# A minibinder for an Aeromonas cell division protein

The starting design was a 68-residue helical minibinder that laid its second and third helices against a helical patch on a cell division protein from Aeromonas. All structures and binding effects described here were computed, and none came from measurements.

Target sequence: MKVIALQGIRGGVGTTAIVAGLAQAAHEQGARVLAVDLCPDNQLGIHLGLPHDDPGGWSRLTQPAREWRGALHRREEGLDLLSHGGGEGASAEWLAGIDGYDLVLLDLPLGMAPVIPCRRLLVVNADANCHVRLHRHPWAADERLLVTQFSSQRALQQGLLDLWLAGGLPLLNLHLHRDEAMAEAMAAKLPVGRYAPTSLVAHELAALATWCLAEGEAPR

Starting binder: SRERERAELIERIEEIIEELGDTPNGNVVRFILDFYLEAGSRNLEYARVLVRLAERFLAEQREREARQ

Here is the predicted structure of the unmutated complex.
Amino acid sequence: MKVIALQGIRGGVGTTAIVAGLAQAAHEQGARVLAVDLCPDNQLGIHLGLPHDDPGGWSRLTQPAREWRGALHRREEGLDLLSHGGGEGASAEWLAGIDGYDLVLLDLPLGMAPVIPCRRLLVVNADANCHVRLHRHPWAADERLLVTQFSSQRALQQGLLDLWLAGGLPLLNLHLHRDEAMAEAMAAKLPVGRYAPTSLVAHELAALATWCLAEGEAPR
Amino acid sequence: SRERERAELIERIEEIIEELGDTPNGNVVRFILDFYLEAGSRNLEYARVLVRLAERFLAEQREREARQ
Repeated sequence: MKVIALQGIRGGVGTTAIVAGLAQAAHEQGARVLAVDLCPDNQLGIHLGLPHDDPGGWSRLTQPAREWRGALHRREEGLDLLSHGGGEGASAEWLAGIDGYDLVLLDLPLGMAPVIPCRRLLVVNADANCHVRLHRHPWAADERLLVTQFSSQRALQQGLLDLWLAGGLPLLNLHLHRDEAMAEAMAAKLPVGRYAPTSLVAHELAALATWCLAEGEAPR
Repeated sequence: SRERERAELIERIEEIIEELGDTPNGNVVRFILDFYLEAGSRNLEYARVLVRLAERFLAEQREREARQ
């Protein structure tokens, strides 16, 4: 079972939409996928078609270690979601008991440390704000950098990508391009692979899903 | 020497910043150079990449001016 946490270096980089699209893409490749929303703002379910007022969520359970299977939202056969539910003070150590999946994706809020062993994807945009934040980022051994909303035609964005590589940051060889389909998919309450299966970003998320399901890369 | 190459790269970046002037691209290159210098970085490949970015900004500015 592979566990991958996605976390933005700041708010507004689009982490939750990526988690939803990645979950759908891995599912389409035949994996049994669980997407877990660890963010109190409870947004992941919306991207996977839940009503915004859904009353469920793992954070509302009295004994999540015993009860988490009862809180699953089955999106498709082999694609499950655990929404957050908006409960305060909820502890996520129960995640250590998860089994039965090929891939578990964690939508990890800003500033939260992973509560179980996992590989980490740090999500960024190629802009000056992320450049500053990356300077102070305490890299984990298995952490990789995922650039999203990327435009290679913008000299600054390409330049920052090249600078980060030259600076020794652990970039993936894969970047998610800016694609209007991503914003349209959110409005449709669908992951982008369902909304616009031929879009560039849907193909890139499929490639990212292949990377997630493969053997992990050795730490640098 | 690496110290001499580093000094030459920084000088080239500063020349391009001056040619770009008070523009968004000139300000961005200055911002990145200041970060590199404040960190005390001696990474030559990083400085070379920054020269290429600055030169790309300058080329784009000249192309825009030529189209008018």

On the binder's second helix, Val28 met target Leu156, Ile32 met Leu163, Phe31 met Val132, and Phe35 met Val132 and His135. From the following loop, Asn43 hydrogen-bonded to the backbone of target Ala166. Along the third helix, Tyr46, Val49, Leu53, Arg56 and Phe57 covered the target from Gly167 back to Ala155.

Residues numbered above 68 belong to the target. Each variant was built on, and compared with, the incumbent, the best design up to that point.

## Asn43Met

The first substitution replaced the loop asparagine bonded to the backbone of target Ala166. Predicted affinity fell steeply, and no reliable bound arrangement emerged. Methionine's side chain cannot donate a hydrogen bond, so the loop may have lost an anchor. The starting design remained the incumbent.

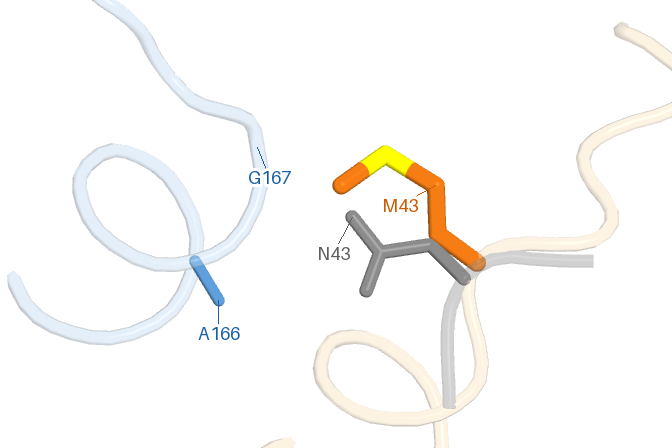
Asn43Met beside target Ala166 and Gly167, with the old side chain gray, the new one orange and target residues blue. Each close-up shows one of several predicted models, with close polar atoms joined by dashes; a bond that most other predictions lack is treated as absent in the text.

## Ile32Leu

Binder Ile32, which rested on target Leu163, became its isomer leucine. The computed verdict was reduced binding. Leucine kept Leu163 and reached target His131, as did binder Phe35 and Tyr46. These added contacts did not explain the decline, though isoleucine's shape may simply have fitted better. Ile32 stayed.

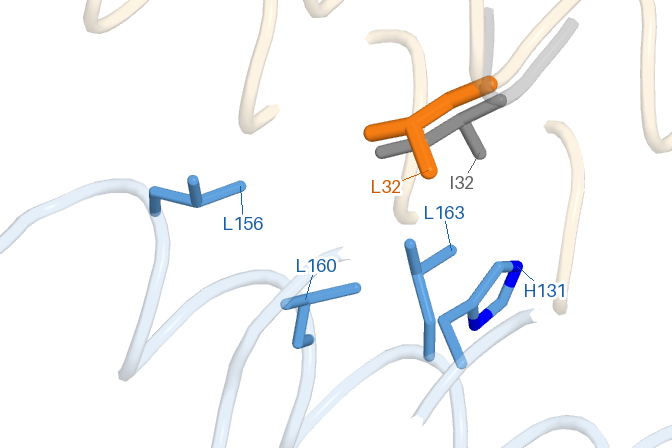
Ile32Leu with target His131, Leu156, Leu160 and Leu163.

## Val28Ala

Binder Val28 lay against target Leu156. Where alanine replaced it, modelled affinity climbed. Alanine still touched Leu156, and binder Leu53 now reached it too, suggesting that the smaller side chain let the helices settle around this leucine. The variant became the incumbent.

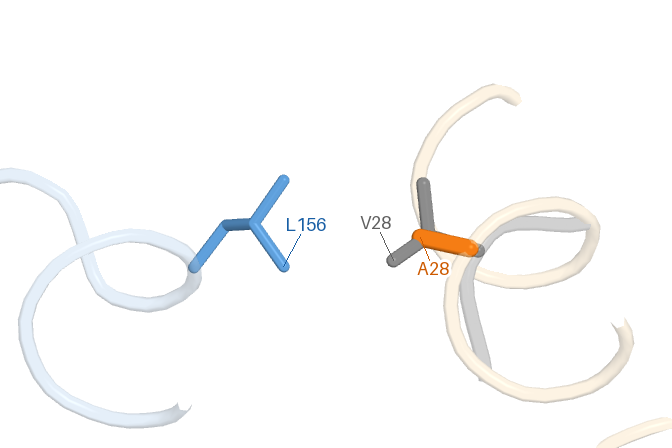
Val28Ala next to target Leu156.

## Val49Leu

Binder Val49 contacted target Asp162 and Leu163. Under Val49Leu, predicted affinity moved sharply downward. The complex could not be modelled with confidence, perhaps because the longer side chain had no room against the target helix. Valine was retained.

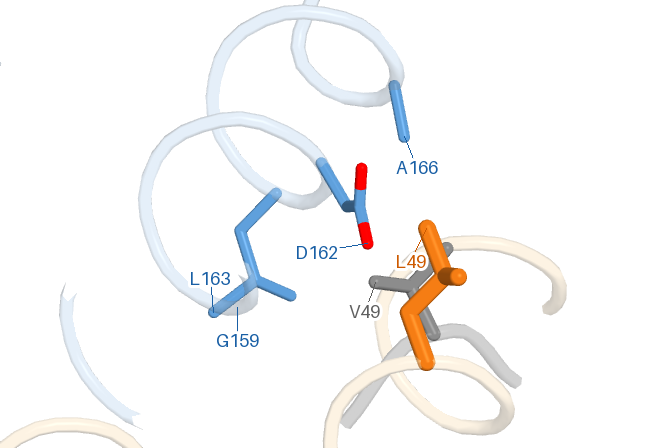
Val49Leu with target Gly159, Asp162, Leu163 and Ala166.

## Leu50Trp

In the incumbent, binder Leu50 also leaned on target Leu163. With tryptophan there, the complex was expected to be much less stable. Again no dependable pose was found. The bulky indole probably overfilled the space around Leu163, and the substitution was dropped.

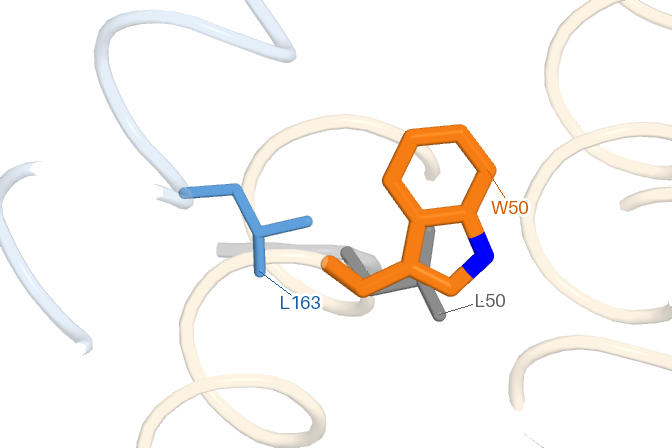
Leu50Trp near target Leu163.

## Phe35Ile

Binder Phe35 covered target Val132 and His135. Against the incumbent, Phe35Ile came out far better in predicted binding. Isoleucine touched the same two residues, so the gain presumably came from fit, with a compact aliphatic group sitting more comfortably than a ring. This variant took over as incumbent.

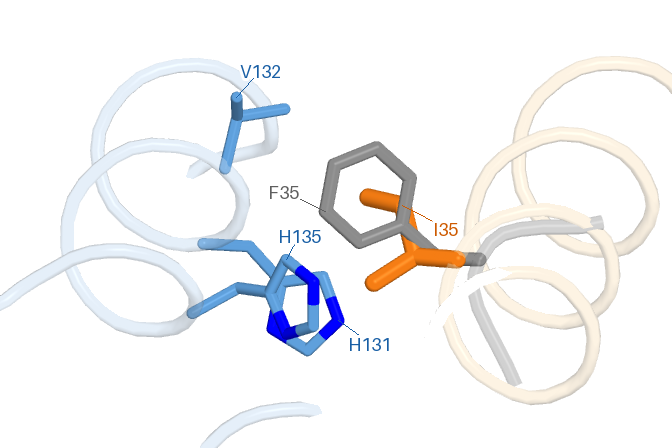
Phe35Ile with target His131, Val132 and His135.

## Phe31Ile and Arg62Gln

Binder Phe31 by now touched target Ala128 and Val132, while Arg62 had no persistent target contact. With both substituted, predicted affinity rose. Ile31 only grazed those two residues, Gln62 also stayed clear of the target, and binder Glu38 gained a hydrogen bond to target His135. Removing the ring may have let the second helix reseat, but neither substitution was tested alone. Both were carried forward.

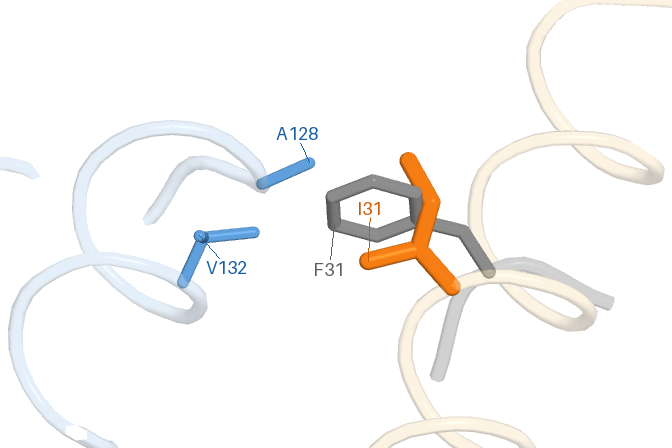
Phe31Ile with target Ala128 and Val132.

## Leu53Met

Binder Leu53 spanned target Leu156 and Gly159. The prediction for methionine was weaker binding. Met53 kept Gly159 but traded Leu156 for Leu163, while binder Ala28 lost Leu156 and Glu38 lost its bond to His135. Leucine's branched tip likely held the cluster around Leu156 together, and it was kept.

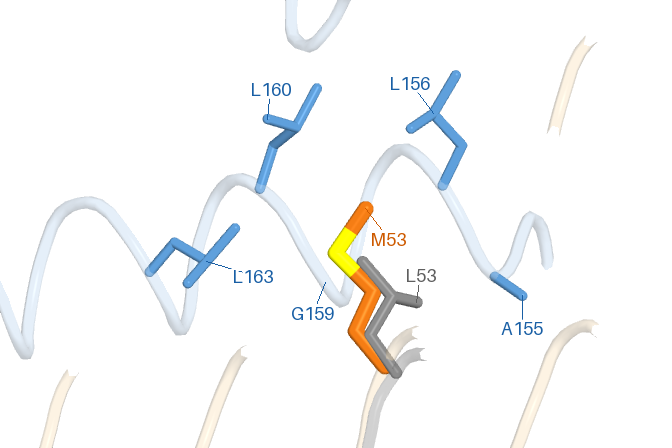
Leu53Met among target Ala155, Leu156, Gly159, Leu160 and Leu163.

## Tyr46Ile

Binder Tyr46 lay across target Leu163, Ala166 and Gly167. When it became isoleucine, computed affinity slipped. Ile46 kept Ala166 and Gly167, but neither it nor binder Leu50 reached Leu163. New contacts from binder Ile35 to His131 and Glu45 to Ala166 apparently could not offset the thinner cover on that leucine. The incumbent stood.

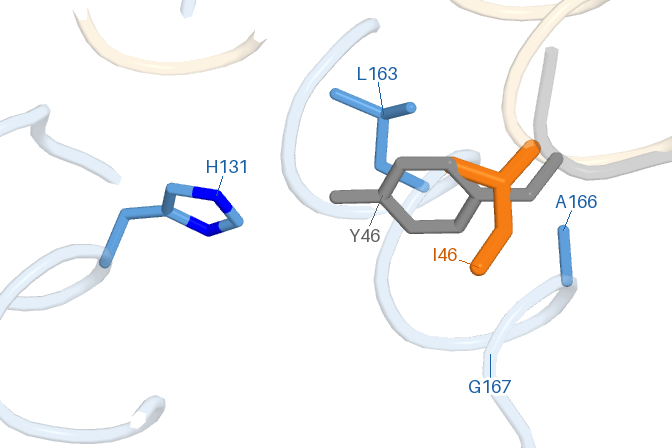
Tyr46Ile with target His131, Leu163, Ala166 and Gly167.

## Glu38Tyr and Leu50Ile

This pair replaced binder Glu38, bonded to target His135, and Leu50, resting on target Leu163. Modelled affinity moved downward. Tyr38 found no steady partner, and Ile50 merely brushed Leu163. Either loss could have been responsible, and neither substitution was adopted.

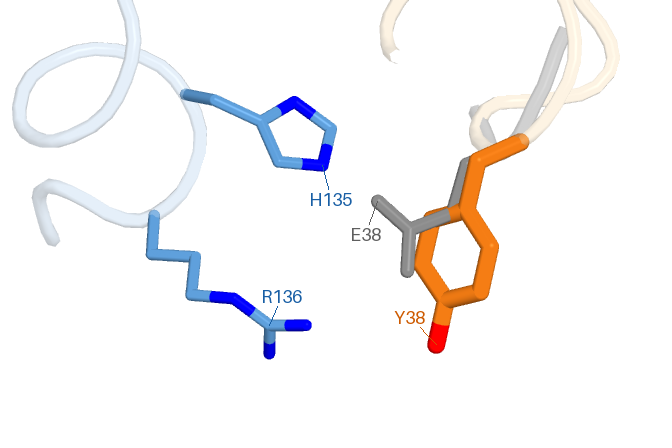
Glu38Tyr near target His135 and Arg136.

## Arg56Leu

Binder Arg56 ran alongside target Ala155. With leucine in its place, the complex was predicted to be far less stable. Leu56 still touched Ala155, although the bond from binder Glu38 to His135 disappeared. The contacts hardly accounted for so large a drop, but this edge of the interface may prefer a long, positively charged side chain. Arginine stayed.

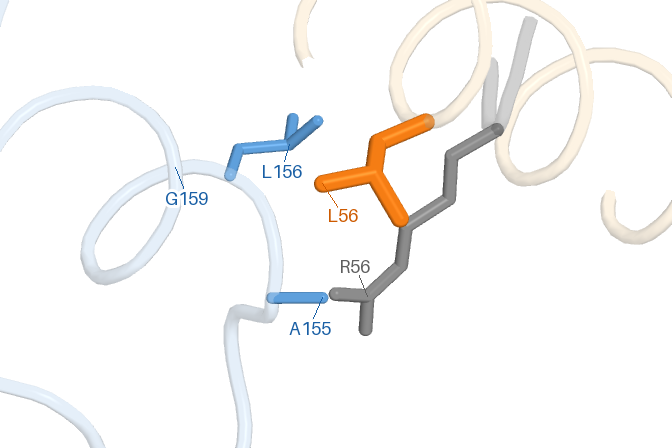
Arg56Leu with target Ala155, Leu156 and Gly159.

## Tyr46Asp

Here aspartate replaced the binder tyrosine covering target Leu163, Ala166 and Gly167. The variant fared far worse than the incumbent in computed binding. Asp46 touched Leu163 and hydrogen-bonded to the Gly167 backbone, but binder Ile32 and Leu50 came off Leu163, and Asn43 lost its bond to Ala166. A small charged group probably disrupted this nonpolar cluster, so tyrosine remained.

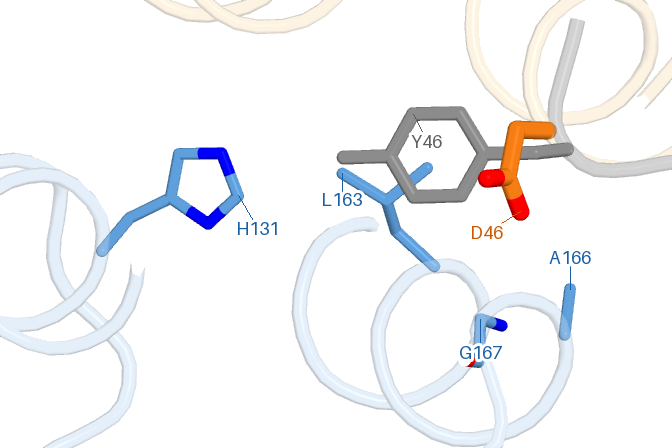
Tyr46Asp with target His131, Leu163, Ala166 and Gly167.

## Ile35Leu

Binder Ile35, in contact with target Val132 and His135, was changed to leucine. Predicted affinity held about steady. Both contacts persisted, suggesting that an aliphatic side chain of this size mattered more than where it branched. The incumbent kept isoleucine.

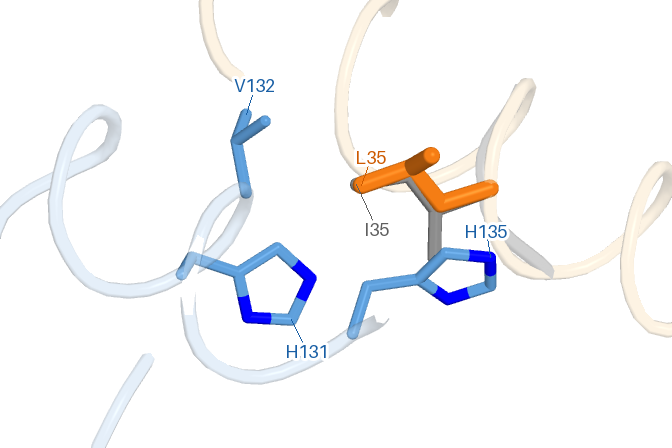
Ile35Leu with target His131, Val132 and His135.

## Leu50Val and Phe57Met

Binder Leu50 sat on target Leu163, and Phe57 on Ala155 and Leu156. The modelled verdict on substituting both was reduced binding. The new residues kept those partners, binder Ile35 reached His131, and salt bridges formed from binder Arg56 to target Asp162 and from binder Glu60 to target Arg154. However, Asn43 lost its backbone bond and Arg56 left Ala155. Exposed salt bridges may have been poor compensation, though the two substitutions' effects could not be separated. Both were discarded.

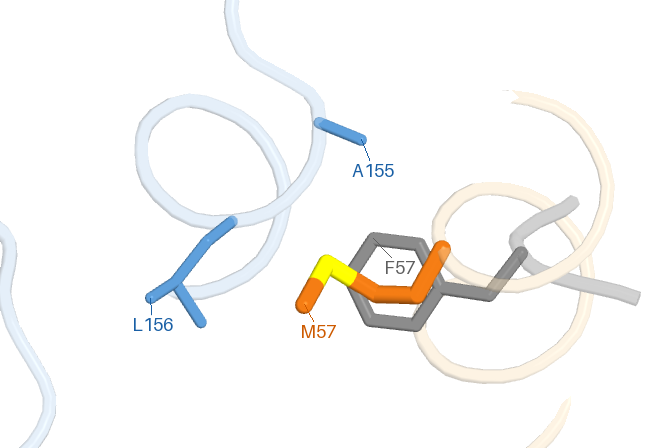
Phe57Met with target Ala155 and Leu156.

## Ala28Gly

Binder Ala28 touched target Leu156 through its methyl group. With glycine there, expected affinity declined. The contact vanished, and glycine may also have loosened the helix. With valine seemingly too large and glycine too small, alanine was retained.

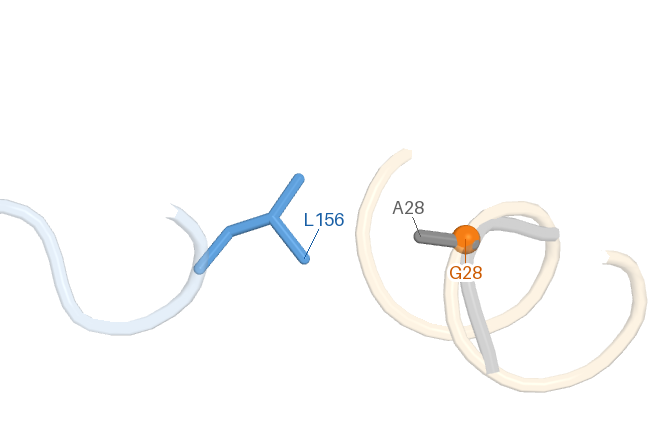
Ala28Gly next to target Leu156.

## Arg56Lys

Binder Arg56, beside target Ala155, became lysine. Predicted affinity barely moved. Lysine preserved the contact, and the contrast with leucine supported a preference for length, positive charge or both. The incumbent was unchanged.

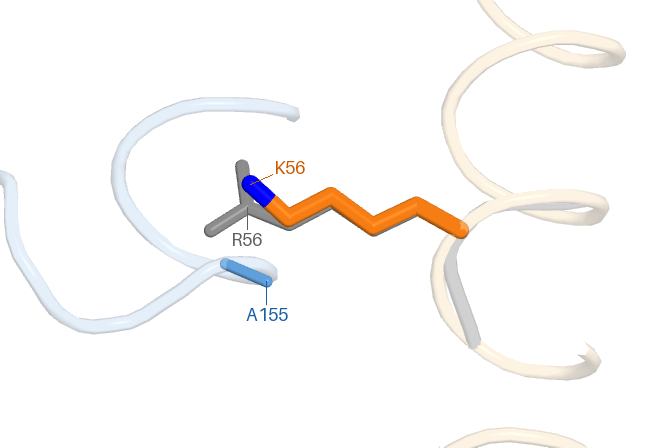
Arg56Lys next to target Ala155.

## Tyr46Phe

This substitution removed the hydroxyl from the binder ring lying on target Leu163, Ala166 and Gly167. The complex was expected to be about as stable as before. Phe46 kept only Leu163, which, alongside the isoleucine and aspartate results, suggested that an aromatic ring on that leucine was the main requirement. Tyrosine stayed.

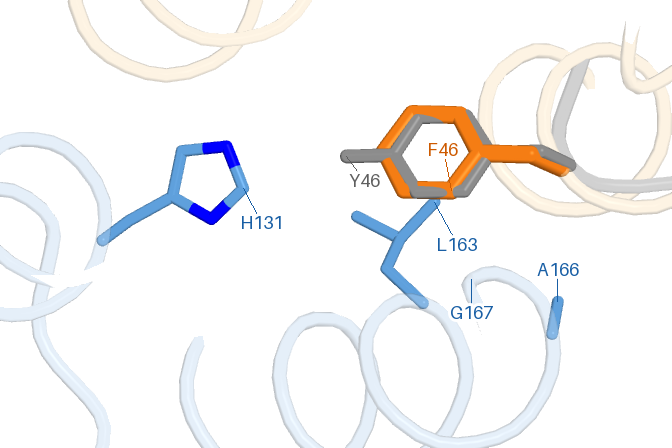
Tyr46Phe with target His131, Leu163, Ala166 and Gly167.

## The resulting design and the target's preferences

The best design carried Val28Ala, Phe31Ile, Phe35Ile and Arg62Gln. It was predicted to bind far better than the starting design, with a confidently modelled interface.

Final binder: SRERERAELIERIEEIIEELGDTPNGNAVRIILDIYLEAGSRNLEYARVLVRLAERFLAEQQEREARQ

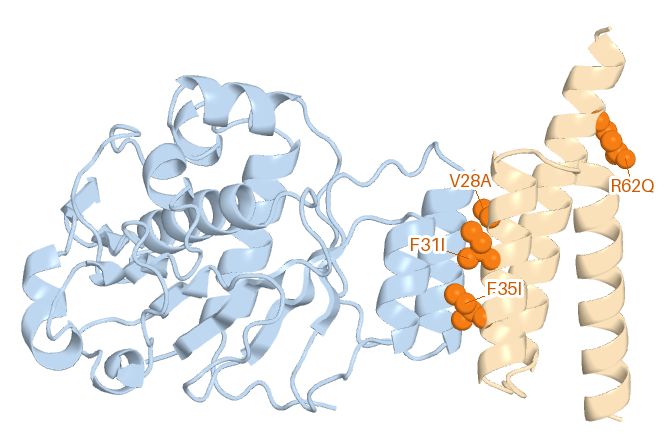
The final complex, with the target pale blue, the binder pale orange and side chains that differ from the start as orange spheres.

The predictions favored close nonpolar packing around two target leucines. Around Leu163, they preferred binder Ile32 (which also reached Leu160), Val49, Leu50 and either tyrosine or phenylalanine at 46. Around Leu156, they preferred alanine at 28 and leucine at 53, with Phe57 alongside, though that residue was never changed alone. Facing target Val132 and His135, isoleucine or leucine suited position 35.

At the edges, the predictions favored Asn43 for its bond to the target's Ala166 backbone, and arginine or lysine at 56 beside Ala155. Binder Glu38's bond to His135 looked worth keeping, although its contribution was never isolated.

The costliest predicted changes were extra bulk at 49 or 50, a negative charge at 46, and nonpolar replacements at 43 or 56. Added contacts often accompanied weaker predicted binding, so the models favored side chains that fitted these spaces over a greater number of contacts.